The target is the bacterial RNA-binding protein KhpA: MAFKDLVEYLVTSLADHPREVVLTEREEDDTVILELKISTEDLGRIIGKNGNTINAIRTVIQTAASSTKKKVKLDVLS

The starting binder is an antibody Fv: VH: QVQLVQSGAEVKKPGASVKVSCKAFGYTFTEYDMHWVRQAPGQGLEWVGWINPSGDRTRYAQKFQGRVTMTRDTSISTAYMELSRLRSDDTAVYYCARHNVSLSHRGFSWGQGTMVTVSS VL: DIQMTQSPSSVSASVGDRVTIACQASQYIFDILNWYQQRPGKAPQLLIYKASNLKSGVPSRFSGSGSGTDFTLTINSLQPEDFATYYCQQLLDLPFTFGGGTKLEIK

Computed backbone of the complex, before any changes:
Amino acid sequence: MAFKDLVEYLVTSLADHPREVVLTEREEDDTVILELKISTEDLGRIIGKNGNTINAIRTVIQTAASSTKKKVKLDVLS
Amino acid sequence: QVQLVQSGAEVKKPGASVKVSCKAFGYTFTEYDMHWVRQAPGQGLEWVGWINPSGDRTRYAQKFQGRVTMTRDTSISTAYMELSRLRSDDTAVYYCARHNVSLSHRGFSWGQGTMVTVSS
Amino acid sequence: DIQMTQSPSSVSASVGDRVTIACQASQYIFDILNWYQQRPGKAPQLLIYKASNLKSGVPSRFSGSGSGTDFTLTINSLQPEDFATYYCQQLLDLPFTFGGGTKLEIK
């Protein structure tokens, strides 16, 4: 829930084609899995050089999850 | 299952144009892009271009810029590639391909190919 | 554009052999690389996505490895049906470019 809104805000702020951002959430056991589909034209921008951008987003949501018992994963569909 | 069915083989003279169609089945056409890839006889795969899901943005390989136009008609789930001012070295099999980005489907799903022969 | 260099351009091998095909990207593409098999007269078919993930139904004798710029497709215990041409493809940025192909001939 909160993780999905946070990721969506960050990704739509970075994307050249924010209306093509689709973020779905599912839960497996104690893990929240966020699946991100974006414009083909935005993939490199969202991943960032050496993965820096996507890993920063992952760090933020993992830190946000640290007060819960849930794990969080962010998969960029490619 | 994703299925892409392309129009039949074409024989053209230099200077003519060709329009290849690619009808899509088994998925929501408007949720996925379409790529076009060609293969000259005995040669490797060469990316030609791409059209986004809504059809309002395209990208073409630089060597085709100005000669290729990609469109789509969502009412009949069909993508098109038109190549103009044909030359003998445009002789190739032209494939449409959907880029699968879902958990259950990855990579390109290819049409059967359309042979375009350009000869005097 | 990201250029994909594939080697060797052809290889001859015997049934049961181990074959290794290399693919190198001109810039960092993480693991966003696919491998395709193309039999004569047919469209290419996906073998491996994201460098190392076998597509469902692909025999386990196929494997992929690498990340960044250097990638490898390995076929363990080569079978007669593996006679085909193999292509790598990067899917990080448009244009989604291919390697030049490796034709595998069975002795």

The site includes acidic residues (Glu20, Glu35, Glu41, Asp75), basic ones (Arg26, Lys37, Arg58) and hydrophobic ones (Leu43, Ile47, Leu77). Binder residues are marked HC (heavy chain) or LC (light chain) and numbered sequentially along each chain; unmarked residues belong to the target. All structures and effects on binding are computed, not measured.

How does HC p.Leu103Thr + HC p.Arg106Tyr compare with the start?

Prediction: It ranks far lower. Originally, HC Leu103 rests against Glu35 and HC Arg106 grazes Leu77 and Ser78. The candidate cannot be placed reliably, so contacts offer no explanation.

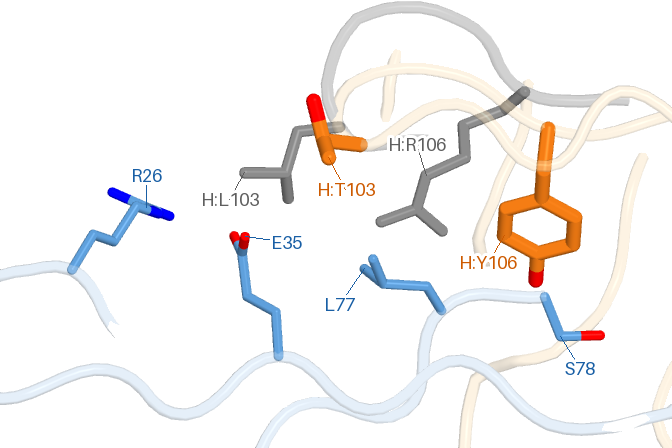
HC p.Leu103Thr + HC p.Arg106Tyr, with old side chains gray, new ones orange, and target Arg26, Glu35, Leu77 and Ser78 blue. Dashes in these pictures mark polar contacts in a single prediction; some don't hold up in repeat predictions, and the text doesn't count them.

What does HC p.Arg106Gln + LC p.Tyr28His do?

Prediction: It is expected to destabilize the complex. HC Gln106 only brushes Ser78, and LC His28 adds a faint contact with Asn50, while HC Leu103 replaces HC Val101 against Leu77. Losing either the positive charge or the tyrosine could matter.

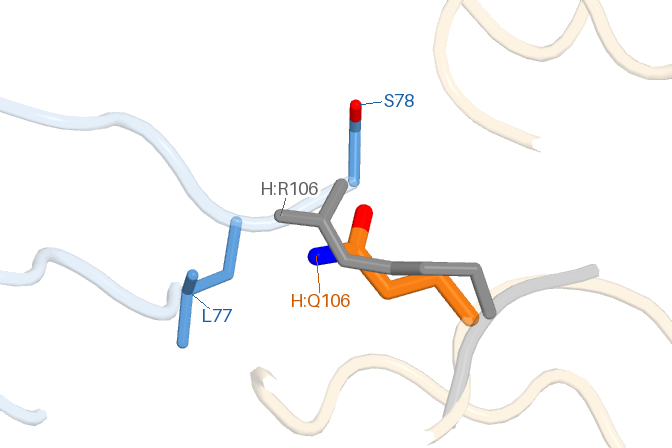
HC p.Arg106Gln near target Leu77 and Ser78.

How does HC p.Trp50Leu + HC p.Arg57Asp fare in CDR-H2?

Prediction: The pair is severely damaging. HC Trp50 normally covers Thr40 and Glu41, and HC Arg57 forms salt bridges with Glu20 and Glu41. The new arrangement is uncertain, but those glutamates would plausibly repel aspartate.

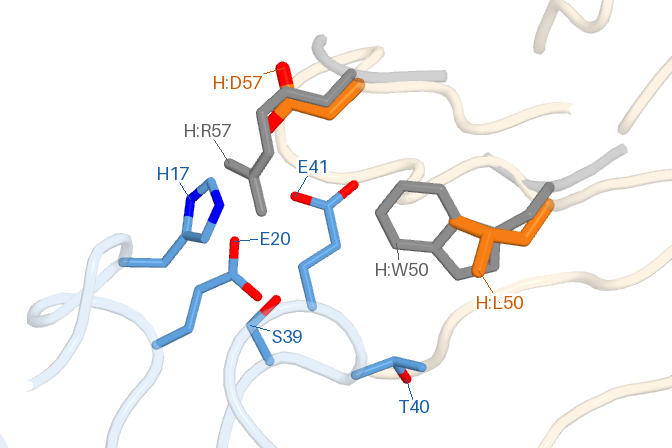
HC p.Trp50Leu + HC p.Arg57Asp near target His17, Glu20, Thr40 and Glu41.

What about HC p.Asn100Glu + HC p.Ser102Thr in CDR-H3?

Prediction: This candidate ranks higher and becomes the best design so far. Neither new residue contacts the target steadily, and HC Ser102's slight contact with Leu77 disappears. The benefit may be indirect: HC Arg106 gains a salt bridge to Asp75, although HC Arg57 loses a hydrogen bond to Ser39.

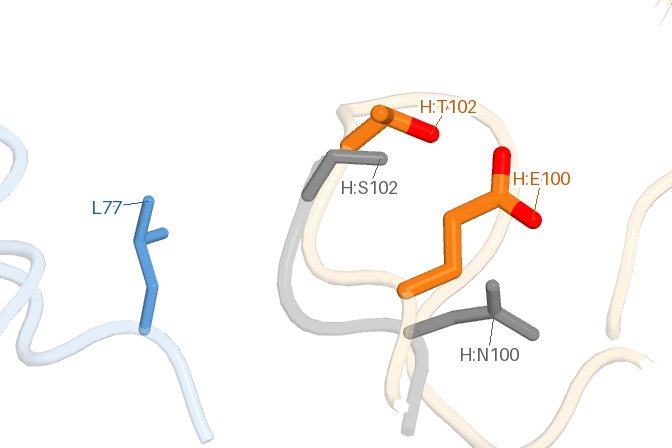
HC p.Asn100Glu + HC p.Ser102Thr with target Leu77.

What follows from adding HC p.Pro53Lys + HC p.Val101Glu?

Prediction: The candidate ranks lower. Salt bridges form from HC Lys53 to Glu20 and from HC Glu101 to Lys37. They may not repay the costs: valine's packing against Leu77 and Ser78 goes, the new lysine approaches the like-charged Lys37, and HC Glu31 loses its backbone hydrogen bond to Lys37.

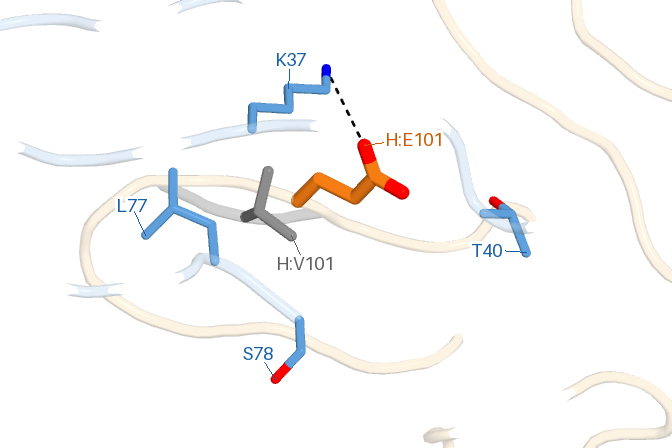
HC p.Val101Glu near target Lys37, Leu77 and Ser78.

Where does LC p.Ile32Thr + LC p.Asp93Leu rank?

Prediction: Far below the best design so far. LC Ile32 skims Leu43, Ile47 and Ser78, whereas threonine reaches only Ile47; LC Leu93 just meets Gly44. Despite new packing nearby, LC Phe30 loses Ile47 and Asn50, and LC Leu92 loses Leu43, suggesting a poorer hydrophobic fit.

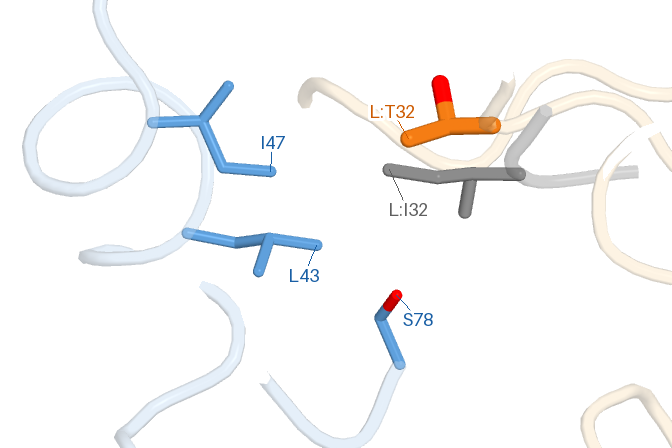
LC p.Ile32Thr near target Leu43, Ile47 and Ser78.

What is the effect of HC p.Arg57Glu + HC p.Val101Leu?

Prediction: The edits are expected to destabilize the complex greatly. No dependable structure emerges. An acid again replaces the arginine paired with Glu20 and Glu41, so repulsion is plausible, though the larger leucine may also contribute.

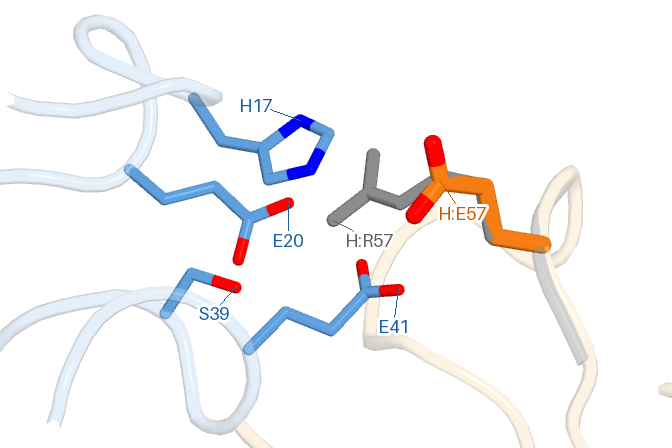
HC p.Arg57Glu, overlaid on the earlier design's pose, with target His17, Glu20, Ser39 and Glu41.

How does HC p.Trp50Leu + HC p.Pro53His perform?

Prediction: It ranks far lower. HC His53 gains a hydrogen bond to Glu20, but HC Leu50 hardly reaches Thr40 and leaves Glu41. The HC Glu31 bond to Lys37 and LC Leu92 packing against Leu43 also vanish. Leucine probably cannot replace tryptophan's broad ring.

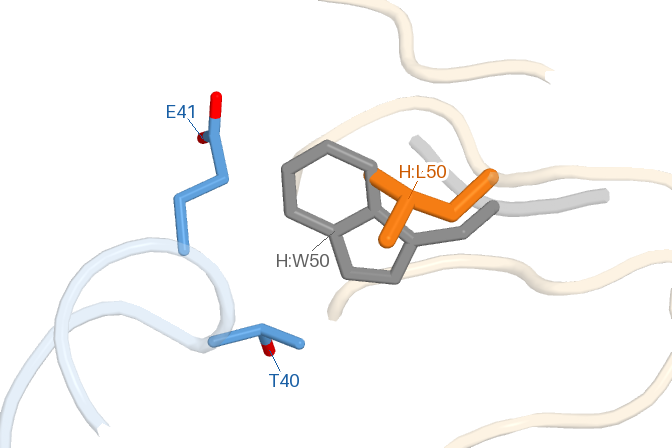
HC p.Trp50Leu near target Thr40 and Glu41.

What happens with HC p.Glu31Asp + HC p.Arg106Tyr?

Prediction: The combination is strongly damaging. Its binding geometry is unresolved, but tyrosine cannot keep arginine's salt bridge to Asp75. That reading fits the earlier replacements of HC Arg106, although none is tested alone.

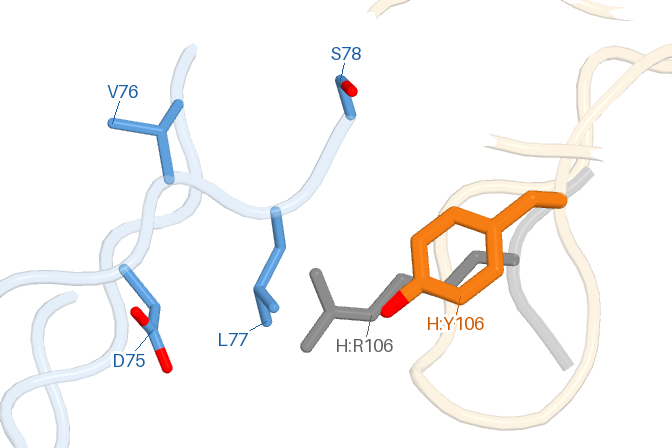
HC p.Arg106Tyr near target Asp75, Val76, Leu77 and Ser78.

How does the complex respond to HC p.Val101Trp + LC p.Ile32Thr?

Prediction: It is greatly destabilized in the model. HC Trp101 keeps valine's contact with Lys37 but not with Leu77 or Ser78, and LC Thr32 only grazes Ser78. LC Leu92 again shifts from Leu43 to Ile47. Excess bulk at one site or lost hydrophobic surface at the other could be responsible.

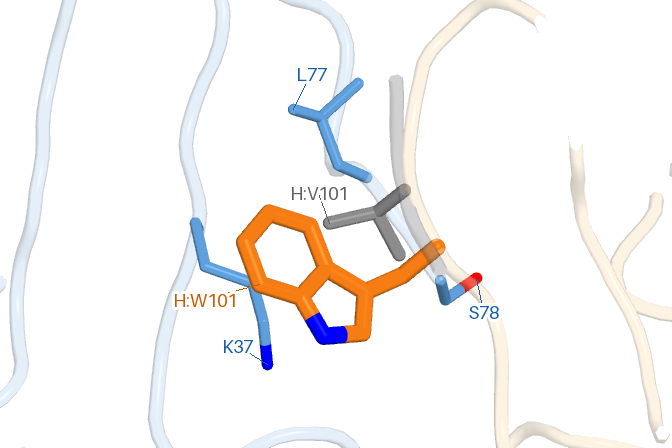
HC p.Val101Trp near target Lys37, Leu77 and Ser78.

What comes of HC p.Glu31Tyr + LC p.Leu91Lys?

Prediction: This candidate ranks much lower. HC Tyr31 preserves the backbone bond to Lys37, while LC Lys91 trades a light touch on Leu43 for a hydrogen bond to the Ser78 backbone. These contacts do not explain the drop.

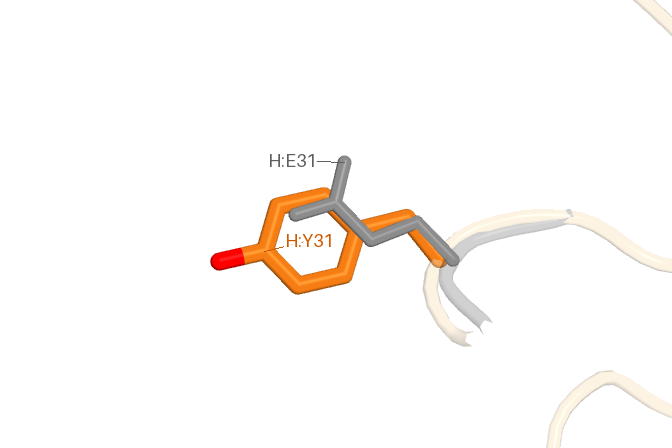
HC p.Glu31Tyr, with no target residue close enough to draw.

Where does HC p.Arg57Tyr + HC p.His99Leu land?

Prediction: Far lower than the best design so far. The complex cannot be modelled with confidence. HC His99 has only a marginal contact with Ser78 to lose, so the loss of arginine's salt bridges is the likelier cause, though unproven.

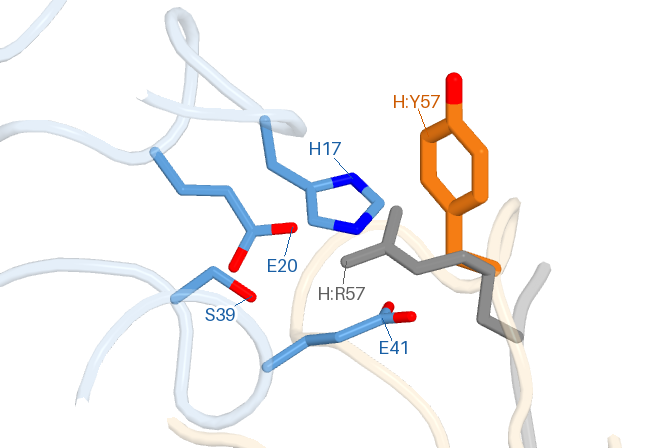
HC p.Arg57Tyr near target His17, Glu20, Ser39 and Glu41.

What does HC p.Leu103Thr + LC p.Phe30Glu bring?

Prediction: The pair is advantageous and is carried forward. HC Thr103 packs against and hydrogen-bonds to Glu35, which leucine now only brushes. In CDR-L1, LC Glu30 keeps phenylalanine's contact with Ile47 and adds a salt bridge to Arg58, while LC Tyr28 settles onto Ile47, Asn50 and Gly51. Matching polar side chains to charged neighbours apparently outweighs lost hydrogen bonds to Lys37 and His17.

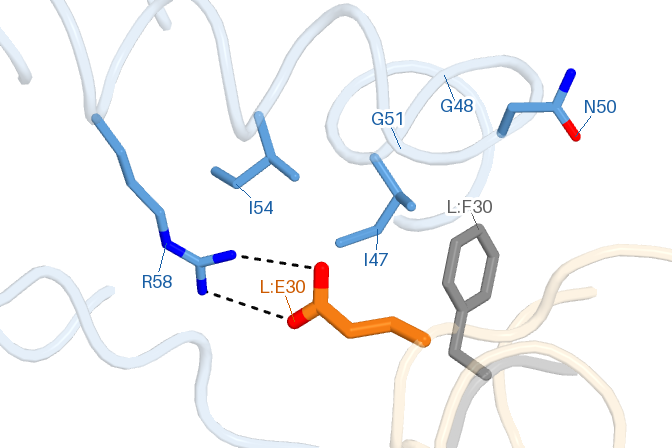
LC p.Phe30Glu near target Ile47, Asn50, Gly51 and Arg58.

How does LC p.Glu30Tyr + LC p.Leu92Phe compare?

Prediction: It ranks far lower. LC Tyr30 hydrogen-bonds to Asn55 and Arg58 but gives up the salt bridge. LC Phe92 lacks leucine's contact with Leu43, and LC Tyr28 loses Ile47 and Gly51. The added rings may crowd this surface.

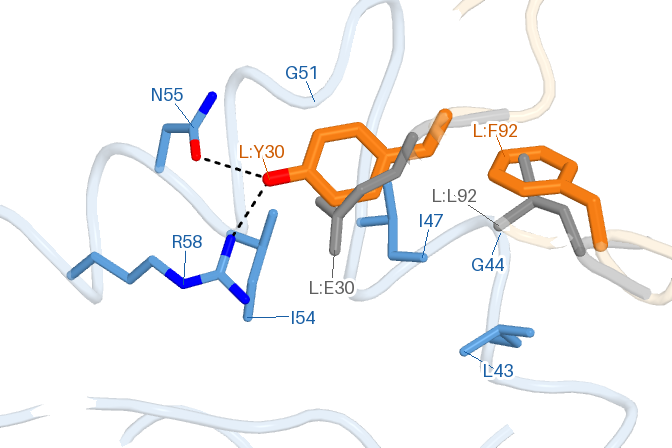
LC p.Glu30Tyr + LC p.Leu92Phe near target Leu43, Ile47, Asn55 and Arg58.

What happens with HC p.Pro53Lys + HC p.Ser104Asn?

Prediction: The edits are expected to stabilize the complex, and both are kept. HC Lys53 just reaches Glu20, unlike proline; neither residue at HC 104 contacts the target steadily; and HC Arg106 stops packing against Leu77. Loose charge attraction may help, but the contacts explain little. The result casts suspicion on HC p.Val101Glu in the earlier candidate carrying this lysine.

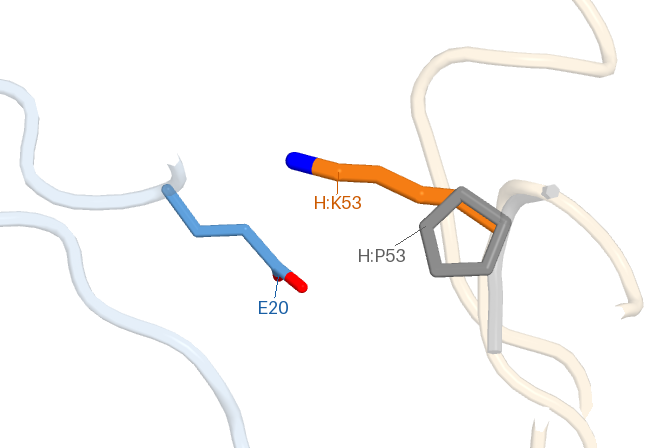
HC p.Pro53Lys near target Glu20.

What is the result of HC p.Arg57Thr + HC p.Arg59Tyr?

Prediction: The pair is damaging. HC Thr57 merely skims Glu41 and HC Tyr59 makes no lasting contact, so both arginines' salt bridges are gone. HC Lys53 now pairs with Glu20, seemingly too little to compensate.

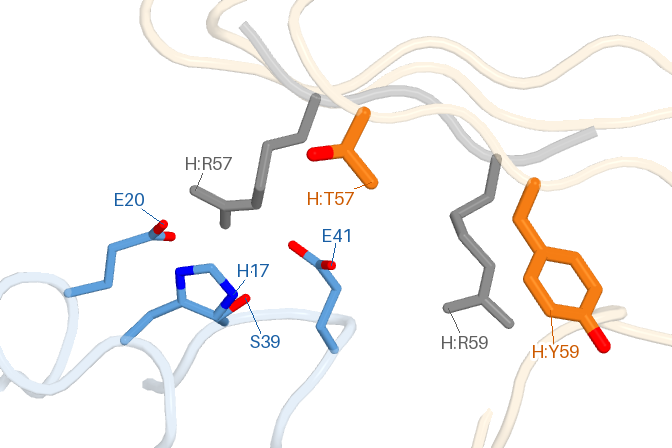
HC p.Arg57Thr + HC p.Arg59Tyr near target His17, Glu20, Ser39 and Glu41.

How does HC p.Thr102Ser + HC p.Thr103Arg fare?

Prediction: It is tolerated, ranking about the same, and is not adopted. HC Ser102 grazes Leu77 as threonine does, and HC Lys53 pairs with Glu20. HC Arg103 replaces the hydrogen bond to Glu35 with a salt bridge but lies near Arg26, so attraction and repulsion may cancel.

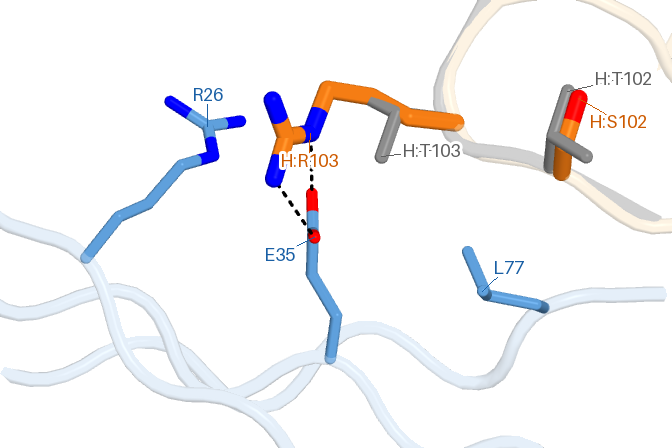
HC p.Thr102Ser + HC p.Thr103Arg near target Arg26, Glu35 and Leu77.

The best design overall carries HC p.Pro53Lys + HC p.Asn100Glu + HC p.Ser102Thr + HC p.Leu103Thr + HC p.Ser104Asn + LC p.Phe30Glu. It ranks far higher than the start, and its interface is predicted with confidence.

Its sequence is: VH: QVQLVQSGAEVKKPGASVKVSCKAFGYTFTEYDMHWVRQAPGQGLEWVGWINKSGDRTRYAQKFQGRVTMTRDTSISTAYMELSRLRSDDTAVYYCARHEVTTNHRGFSWGQGTMVTVSS VL: DIQMTQSPSSVSASVGDRVTIACQASQYIEDILNWYQQRPGKAPQLLIYKASNLKSGVPSRFSGSGSGTDFTLTINSLQPEDFATYYCQQLLDLPFTFGGGTKLEIK

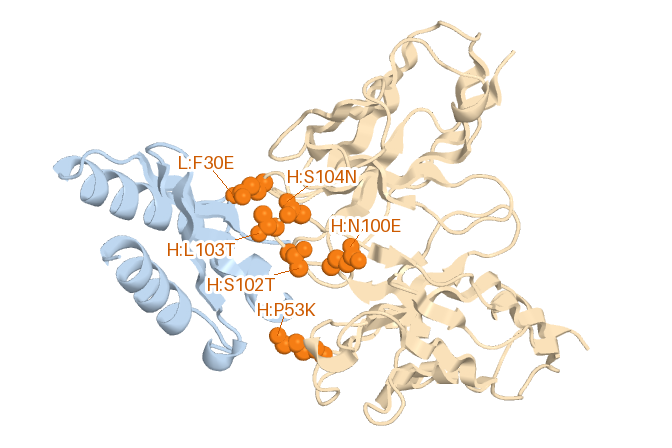
The whole complex, with the target pale blue, the binder pale orange and side chains that differ from the start as orange spheres.

Because every candidate pairs two edits, individual preferences remain inferences. The predictions favor complementary charges: arginines at HC 57 and HC 59 for the Glu20 and Glu41 patch, HC Arg106 and LC Lys50 for Asp75, and glutamate at LC 30 for Arg58. At HC 103, a small hydrogen-bonding side chain suits Glu35, and arginine appears tolerated.

They also favor keeping the packing intact. That means a broad aromatic ring at HC 50 over Thr40 and Glu41, compact valine at HC 101 against Lys37, Leu77 and Ser78, and LC Tyr28, LC Ile32 and LC Leu92 around Leu43 and Ile47. HC Asp33, LC Leu94 and LC Phe96 also hold Thr40, but are untested.

The predictions argue against acidic or neutral replacements for the interface arginines, shrinking HC Trp50, making LC Ile32 polar, and enlarging HC Val101 or LC Leu92. A new hydrogen bond or salt bridge seems a poor trade when it costs established packing.